# Minibinder mutations against a Faecalicoccus DUF4430 domain-containing protein

Target sequence: MKKLLMLCLSLCLIGCSATQKPESSSSDAVTLHITVINEVEGETLFDDDLTIEKGVSTLSDFLEEADSLEVVMEEGEYGKTILSICGVATEDWNKGPWWLFESDTNQACVEAGMCPAASELTIEDGDSFTFTYTDTF

Starting binder: NLKDKVQKELKYILSAQLPPPVQIKRIEKILKDVDDDDDDDDDELKDMIKILKNYYKYIKRKLEKNQ

Modelled complex:
Amino acid sequence: MKKLLMLCLSLCLIGCSATQKPESSSSDAVTLHITVINEVEGETLFDDDLTIEKGVSTLSDFLEEADSLEVVMEEGEYGKTILSICGVATEDWNKGPWWLFESDTNQACVEAGMCPAASELTIEDGDSFTFTYTDTF
Amino acid sequence: NLKDKVQKELKYILSAQLPPPVQIKRIEKILKDVDDDDDDDDDELKDMIKILKNYYKYIKRKLEKNQ
Repeated sequence: MKKLLMLCLSLCLIGCSATQKPESSSSDAVTLHITVINEVEGETLFDDDLTIEKGVSTLSDFLEEADSLEVVMEEGEYGKTILSICGVATEDWNKGPWWLFESDTNQACVEAGMCPAASELTIEDGDSFTFTYTDTF
Repeated sequence: NLKDKVQKELKYILSAQLPPPVQIKRIEKILKDVDDDDDDDDDELKDMIKILKNYYKYIKRKLEKNQ
């Protein structure tokens, strides 16, 4: 009886060792609320949540993965500059209009009072960003 | 020449999104250089200076909001 119980308990524990090992890997996805405004034409081009499953950490990496926004960026000495969103581009940098962006939720943007460059900007799940195509400030 | 300097600075300022105090310092420097040169009749330069002055006011408003 003692020998059988110990053997059965060992076998049950090994069988019950197929007990679920919880996986906690769902934290890699990043969801941002993205608003895209063409202020020159008075149009909202996009206003929705976007989720990137690849574990991106900067705004520029997020934008590169967000195909639906059709973002074009120019690599420069100071990082990446947004040239186009949703097919709307800055045609003449001396005259604009230009793509500016801001966030009322992102820590770096809030602390600085202005967002840093997209390639320098660490994002968090649940952040909101507004991109505005404007020639007026 | 001054026009090329202003053009490069305008592009950098609008592209780099530097922190407001740094932006203010850079804009003030270039506007001082422009102020020392009264004789410029270049309309493109005048337009770029106007953009810089408007952006300067915008950045100052951002800094005030952050206070």

All structures and outcomes here are computed, not measured, with each effect judged by comparing how predicted interfaces score.

## The binder's helices and connecting loop

N54R, in binder helix 3, leaves predicted binding essentially unchanged. N54 only grazes target F137, and the arginine candidate cannot be placed reliably, so the starting binder remains the best design so far.

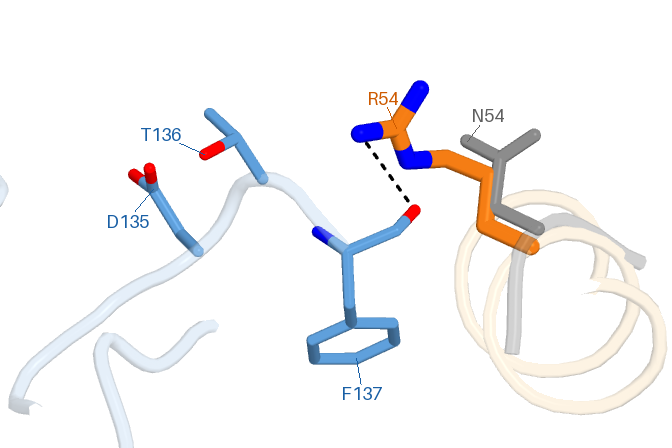
N54R near target D135 and F137, with the old side chain gray, the new one orange and target residues blue. Throughout, dashed lines are the polar contacts of just the one model drawn; the text goes by what most predictions agree on, which may be fewer bonds.

S15A+A16Y scores level with the start and is set aside. At the end of helix 1, A15 keeps serine's contact with target T81 and adds W93. In the following loop, A16 only brushes target A117, whereas Y16 lies against G76, Y78 and T81 and hydrogen-bonds to the E77 backbone. The extra contact brings no net gain.

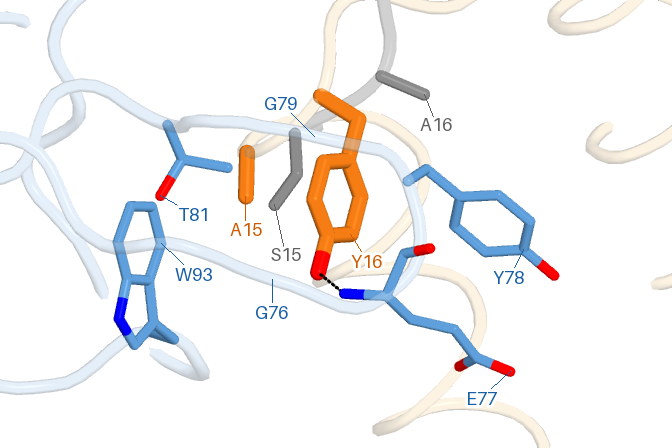
S15A+A16Y with target G76, E77, Y78, T81 and W93.

Q7E+Y55L is predicted to diminish binding and is dropped. Originally, Q7 in helix 1 rests on target N94, and Y55 in helix 3 on target F137. Adding a charge or removing a ring could each be costly, but the candidate's pose is too uncertain to tell.

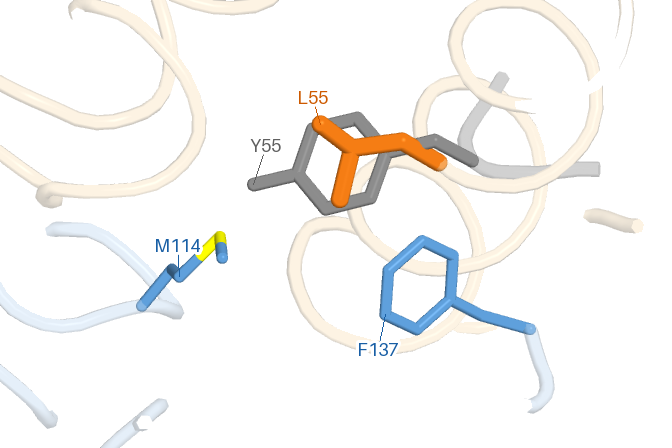
Y55L near target M114 and F137.

Q23M makes no appreciable difference to predicted binding and is not kept. This helix 2 glutamine scarcely reaches target M114, and methionine finds no consistent partner, suggesting a peripheral position.

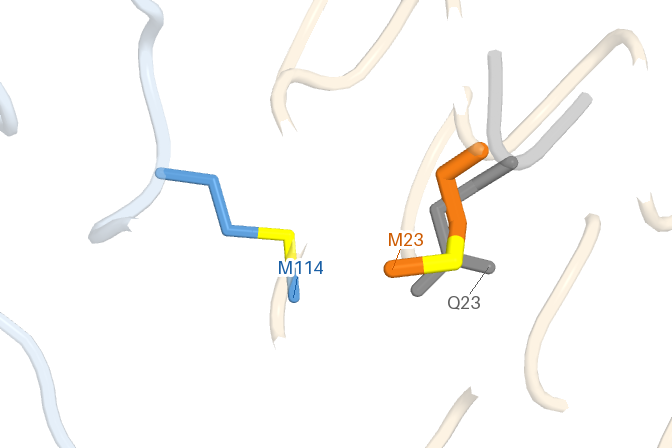
Q23M near target M114.

L10K+S15D scores below the start and is discarded. Both mutations put charges on helix 1, where L10 skims target N94 and S15 sits against T81. Partly burying a charge may be unfavorable, though no dependable pose emerges and the effects cannot be separated.

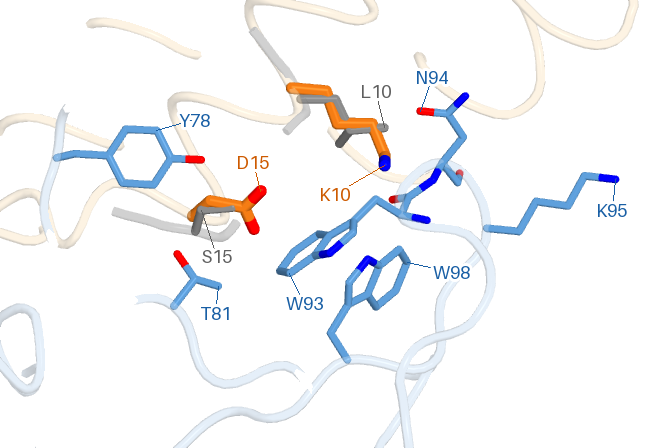
L10K+S15D laid onto the earlier design's pose, with target T81, W93 and N94.

## Around target Y78, W93 and N94

Y12I is predicted to boost binding greatly and becomes the best design so far. Both side chains pack from helix 1 against target Y78, so the contacts alone do not explain the gain. The smaller, branched isoleucine may fit that ring more comfortably.

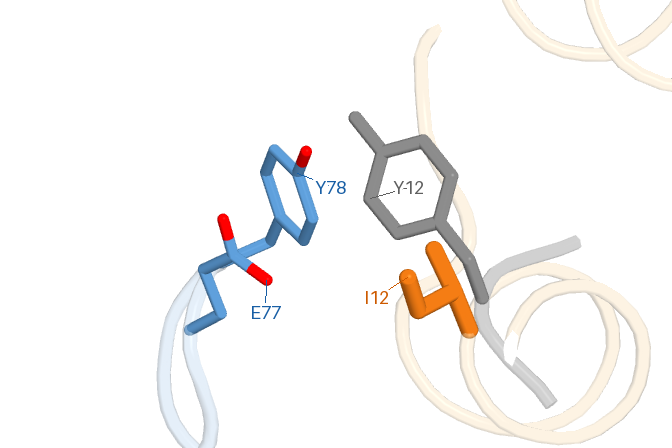
Y12I beside target E77 and Y78.

With A16Y added to this design, predicted binding is about the same, and alanine stays. A16 now touches target Y78. Tyrosine extends the contact to G76, G79 and T81 and hydrogen-bonds to the E77 backbone, again covering more surface without evident benefit.

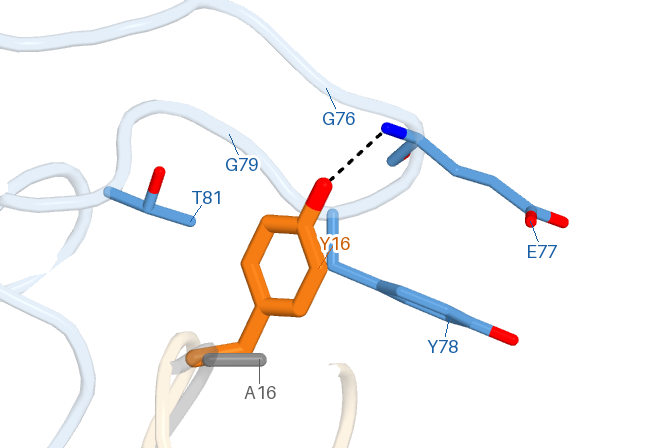
A16Y with target G76, E77, Y78, G79 and T81.

E44A scores far below the best design so far and is rejected. E44 in helix 3 hydrogen-bonds to target N94, which alanine's side chain cannot do, and the candidate has no trustworthy pose. The bond plausibly helps anchor the binder.

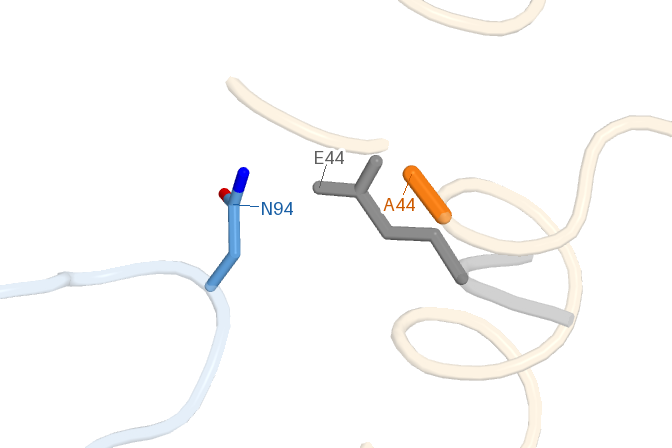
E44A beside target N94.

For K11R+Q23M, predicted binding is reduced, and neither mutation is kept. In helix 1, arginine preserves lysine's salt bridge with target E74 and its packing on W93, while M23 reaches target Y78, which Q23 did not. Nearby, binder L18 moves from target Y78 to M114, and binder S15 and P20 lose target W93 and M114, respectively. This rearrangement may outweigh the new contacts.

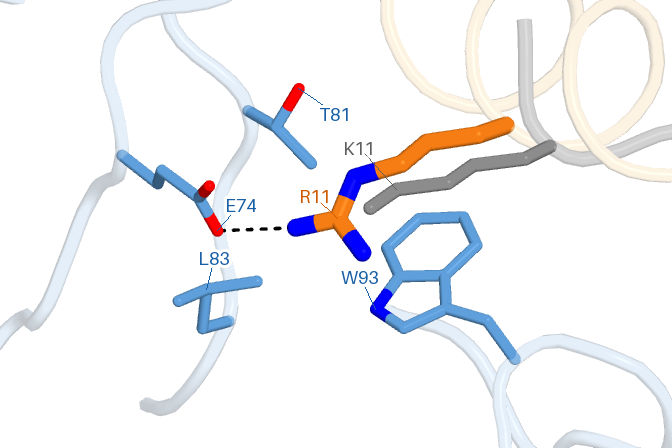
K11R with target E74 and W93.

## The face spanning target W98, M114 and F137

L18W+Y58I is predicted to diminish binding sharply and is dropped. Loop residue L18 ordinarily meets target Y78, and Y58 in helix 3 spans target L100, M114 and F137. Tryptophan could crowd the loop, or isoleucine could underfill the hydrophobic patch, but the modelled placement is too doubtful to decide.

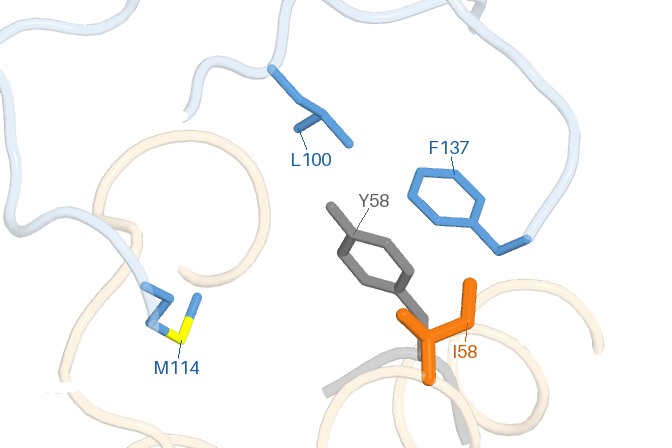
Y58I near target L100, M114 and F137.

L14M+N54R scores above the best design so far and replaces it. In helix 1, flexible methionine keeps leucine's contacts with target W98 and F137 and also reaches W93. R54 packs on F137, which asparagine hardly met, and hydrogen-bonds to the target D135 backbone. N54R alone was neutral in the starting binder, but that different background leaves the credit here unresolved.

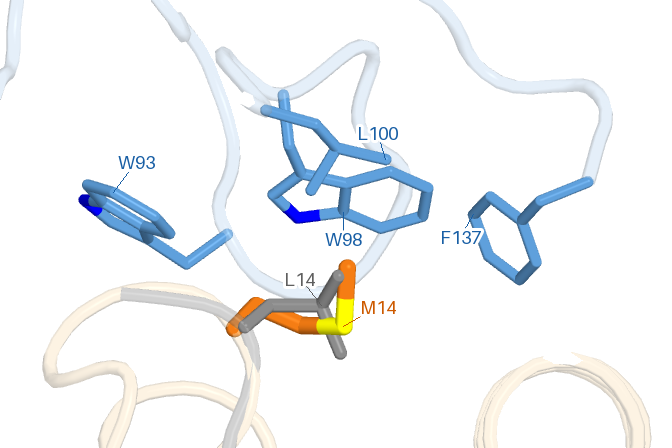
L14M among target W93, W98, L100 and F137.

With P20D+K62S, predicted binding is greatly reduced, and the pair is discarded. P20, at the start of helix 2, packs on target M114, whereas aspartate makes no lasting contact. S62 in helix 3 still touches M114 but lacks lysine's salt bridge with target E102. Either loss could contribute.

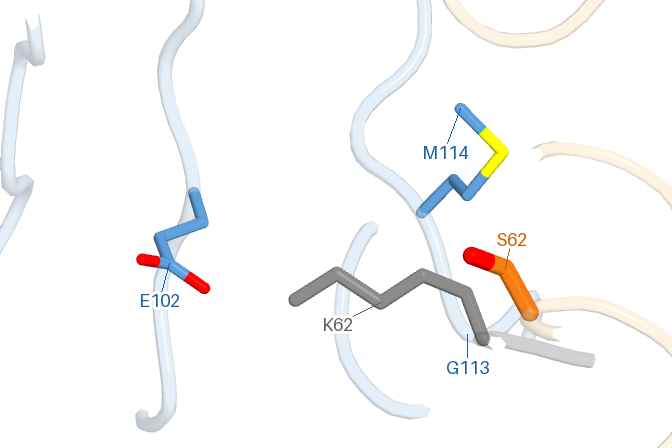
K62S near target E102 and M114.

Y55I scores well below the best design so far, so tyrosine stays. Isoleucine still touches target F137, but binder R26 loses its hydrogen bond to target Y78. A broad ring may seat the binder better than a branched side chain, which would also fit the earlier result for Q7E+Y55L.

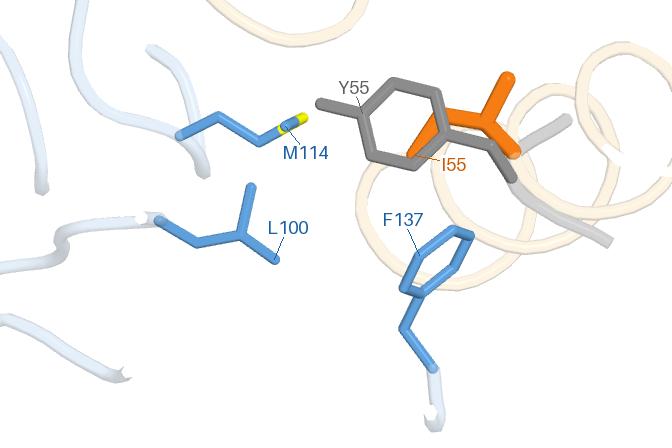
Y55I near target L100, M114 and F137.

M14F+P20R is predicted to diminish binding substantially and is not kept. F14 touches target W93, W98 and F137, just as methionine does. R20 retains proline's contact with target M114 and adds a hydrogen bond to the A112 backbone. These contacts do not explain the decline. Possible causes include a rigid ring fitting poorly, the loss of proline's backbone constraint, or repulsion as binder E44 comes close to target D92.

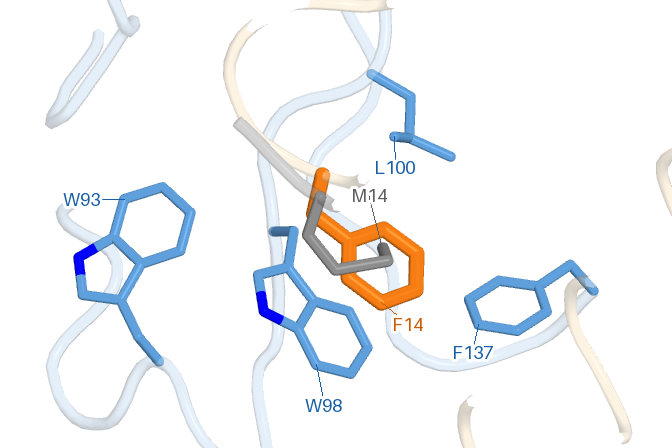
M14F among target W93, W98, L100 and F137.

## The loop after helix 1 and its surroundings

With P19G, predicted binding is improved, giving a new best design so far. P19 has no regular partner, and glycine only skirts target P116 and A117. The larger changes lie nearby: binder Q17 leaves target F101 and A117 to pack on G76 and hydrogen-bond to the E77 backbone, while binder K8 gains a salt bridge with E77. Glycine's backbone freedom probably lets the loop settle differently.

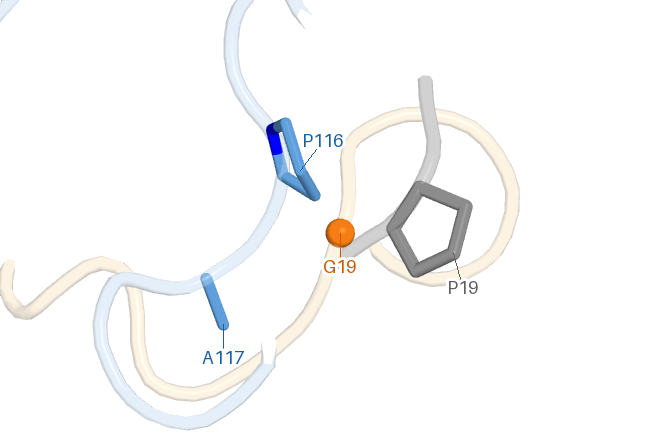
P19G near target P116 and A117.

R61F leaves predicted binding much as it was and is set aside. R61 in helix 3 is at the fringe of target F137, and phenylalanine forms no steady contact. Binder N66 also loses touch with target A112, at no apparent cost.

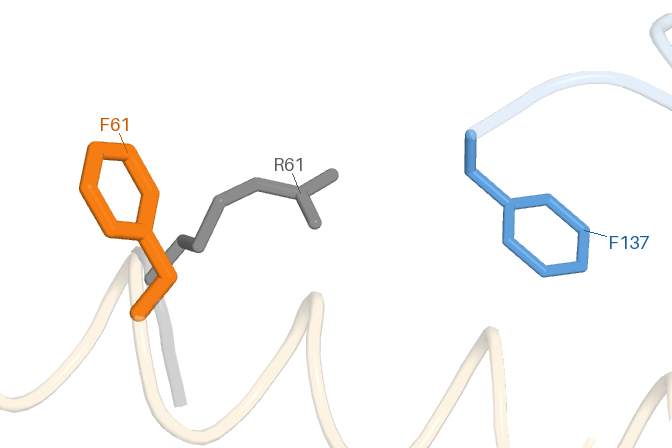
R61F near target F137.

A16Y+D38P scores above the best design so far and is carried forward. Where A16 only lightly meets target F101, A117 and A118, Y16 packs on F101, M114, P116 and A117 and hydrogen-bonds to the C115 backbone. This is a different patch from the one tyrosine occupied in the earlier candidates, perhaps made accessible by P19G. Loop position 38 makes no steady target contact with either side chain, but proline could act through the binder's fold, so the gain cannot be assigned to Y16 alone.

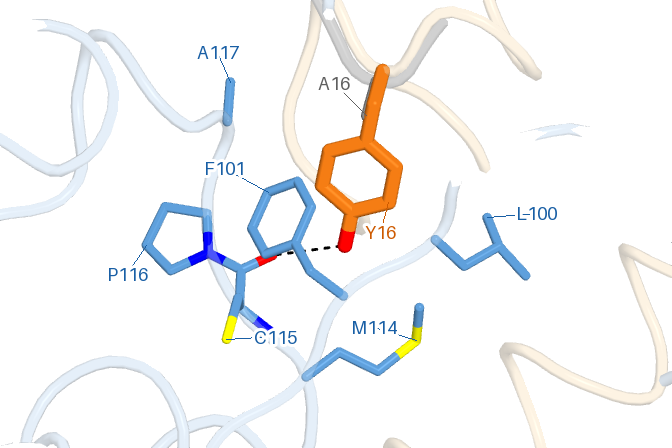
A16Y with target F101, M114, C115, P116 and A117.

R26M is predicted to diminish binding markedly and is rejected. R26 in helix 2 lies against target Y78, a contact methionine does not sustain. Binder Y16 shifts back toward target G76, E77 and Y78, and binder Q7, K8 and S15 lose polar links to target N94, E77 and T81, respectively. Arginine, whose charged end suits an aromatic ring, seems to support the wider arrangement.

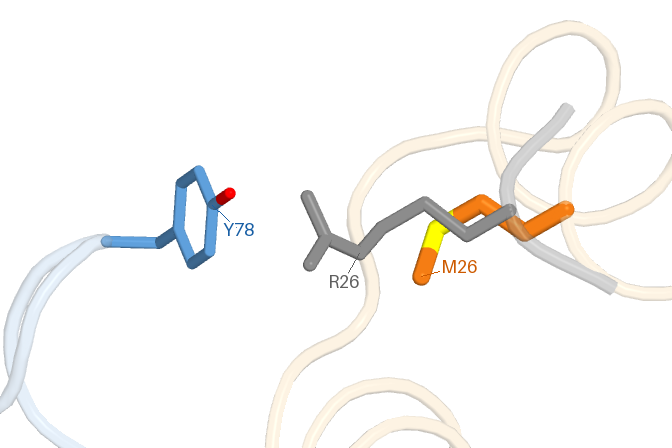
R26M beside target Y78.

## What this target wants

The overall best design carries Y12I+L14M+A16Y+P19G+D38P+N54R. It scores far above the start, and its interface is predicted with confidence.

Final binder: NLKDKVQKELKIIMSYQLGPPVQIKRIEKILKDVDDDPDDDDDELKDMIKILKRYYKYIKRKLEKNQ

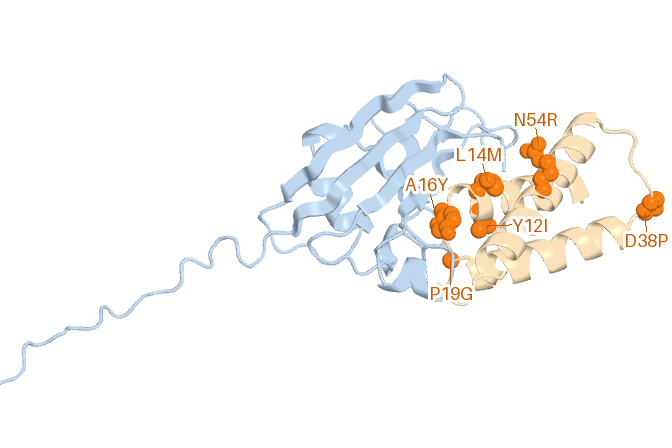
The whole final complex, with the target pale blue, the binder pale orange and side chains that differ from the start as orange spheres.

The predictions favor well-fitted packing on the target's exposed aromatic residues. Target Y78 is best served by a compact hydrophobic residue at binder position 12 and arginine at 26, with L18 alongside. Around target W98 and F137, the favored binder has flexible methionine at 14 and tyrosines at 55 and 58, with R54 reaching the target D135 backbone. Support is clearest for I12, R26 and Y55, each tested by a single mutation.

At the polar edges, the predictions favor keeping binder E44 as a hydrogen-bond partner for target N94 and, less certainly, K62 opposite target E102. They also favor a flexible glycine at binder position 19, with Y16 lying on the target's F101 and M114–A117 patch and P20 against M114.

The changes to avoid are shrinking binder Y55, truncating E44 and removing the arginine at 26. Paired mutations also caution against charges at binder positions 7, 10, 15 and 20, bulky rings at 14 and 18, and a smaller side chain at 58. Extra hydrophobic character at peripheral positions 23 and 61 brings no predicted benefit.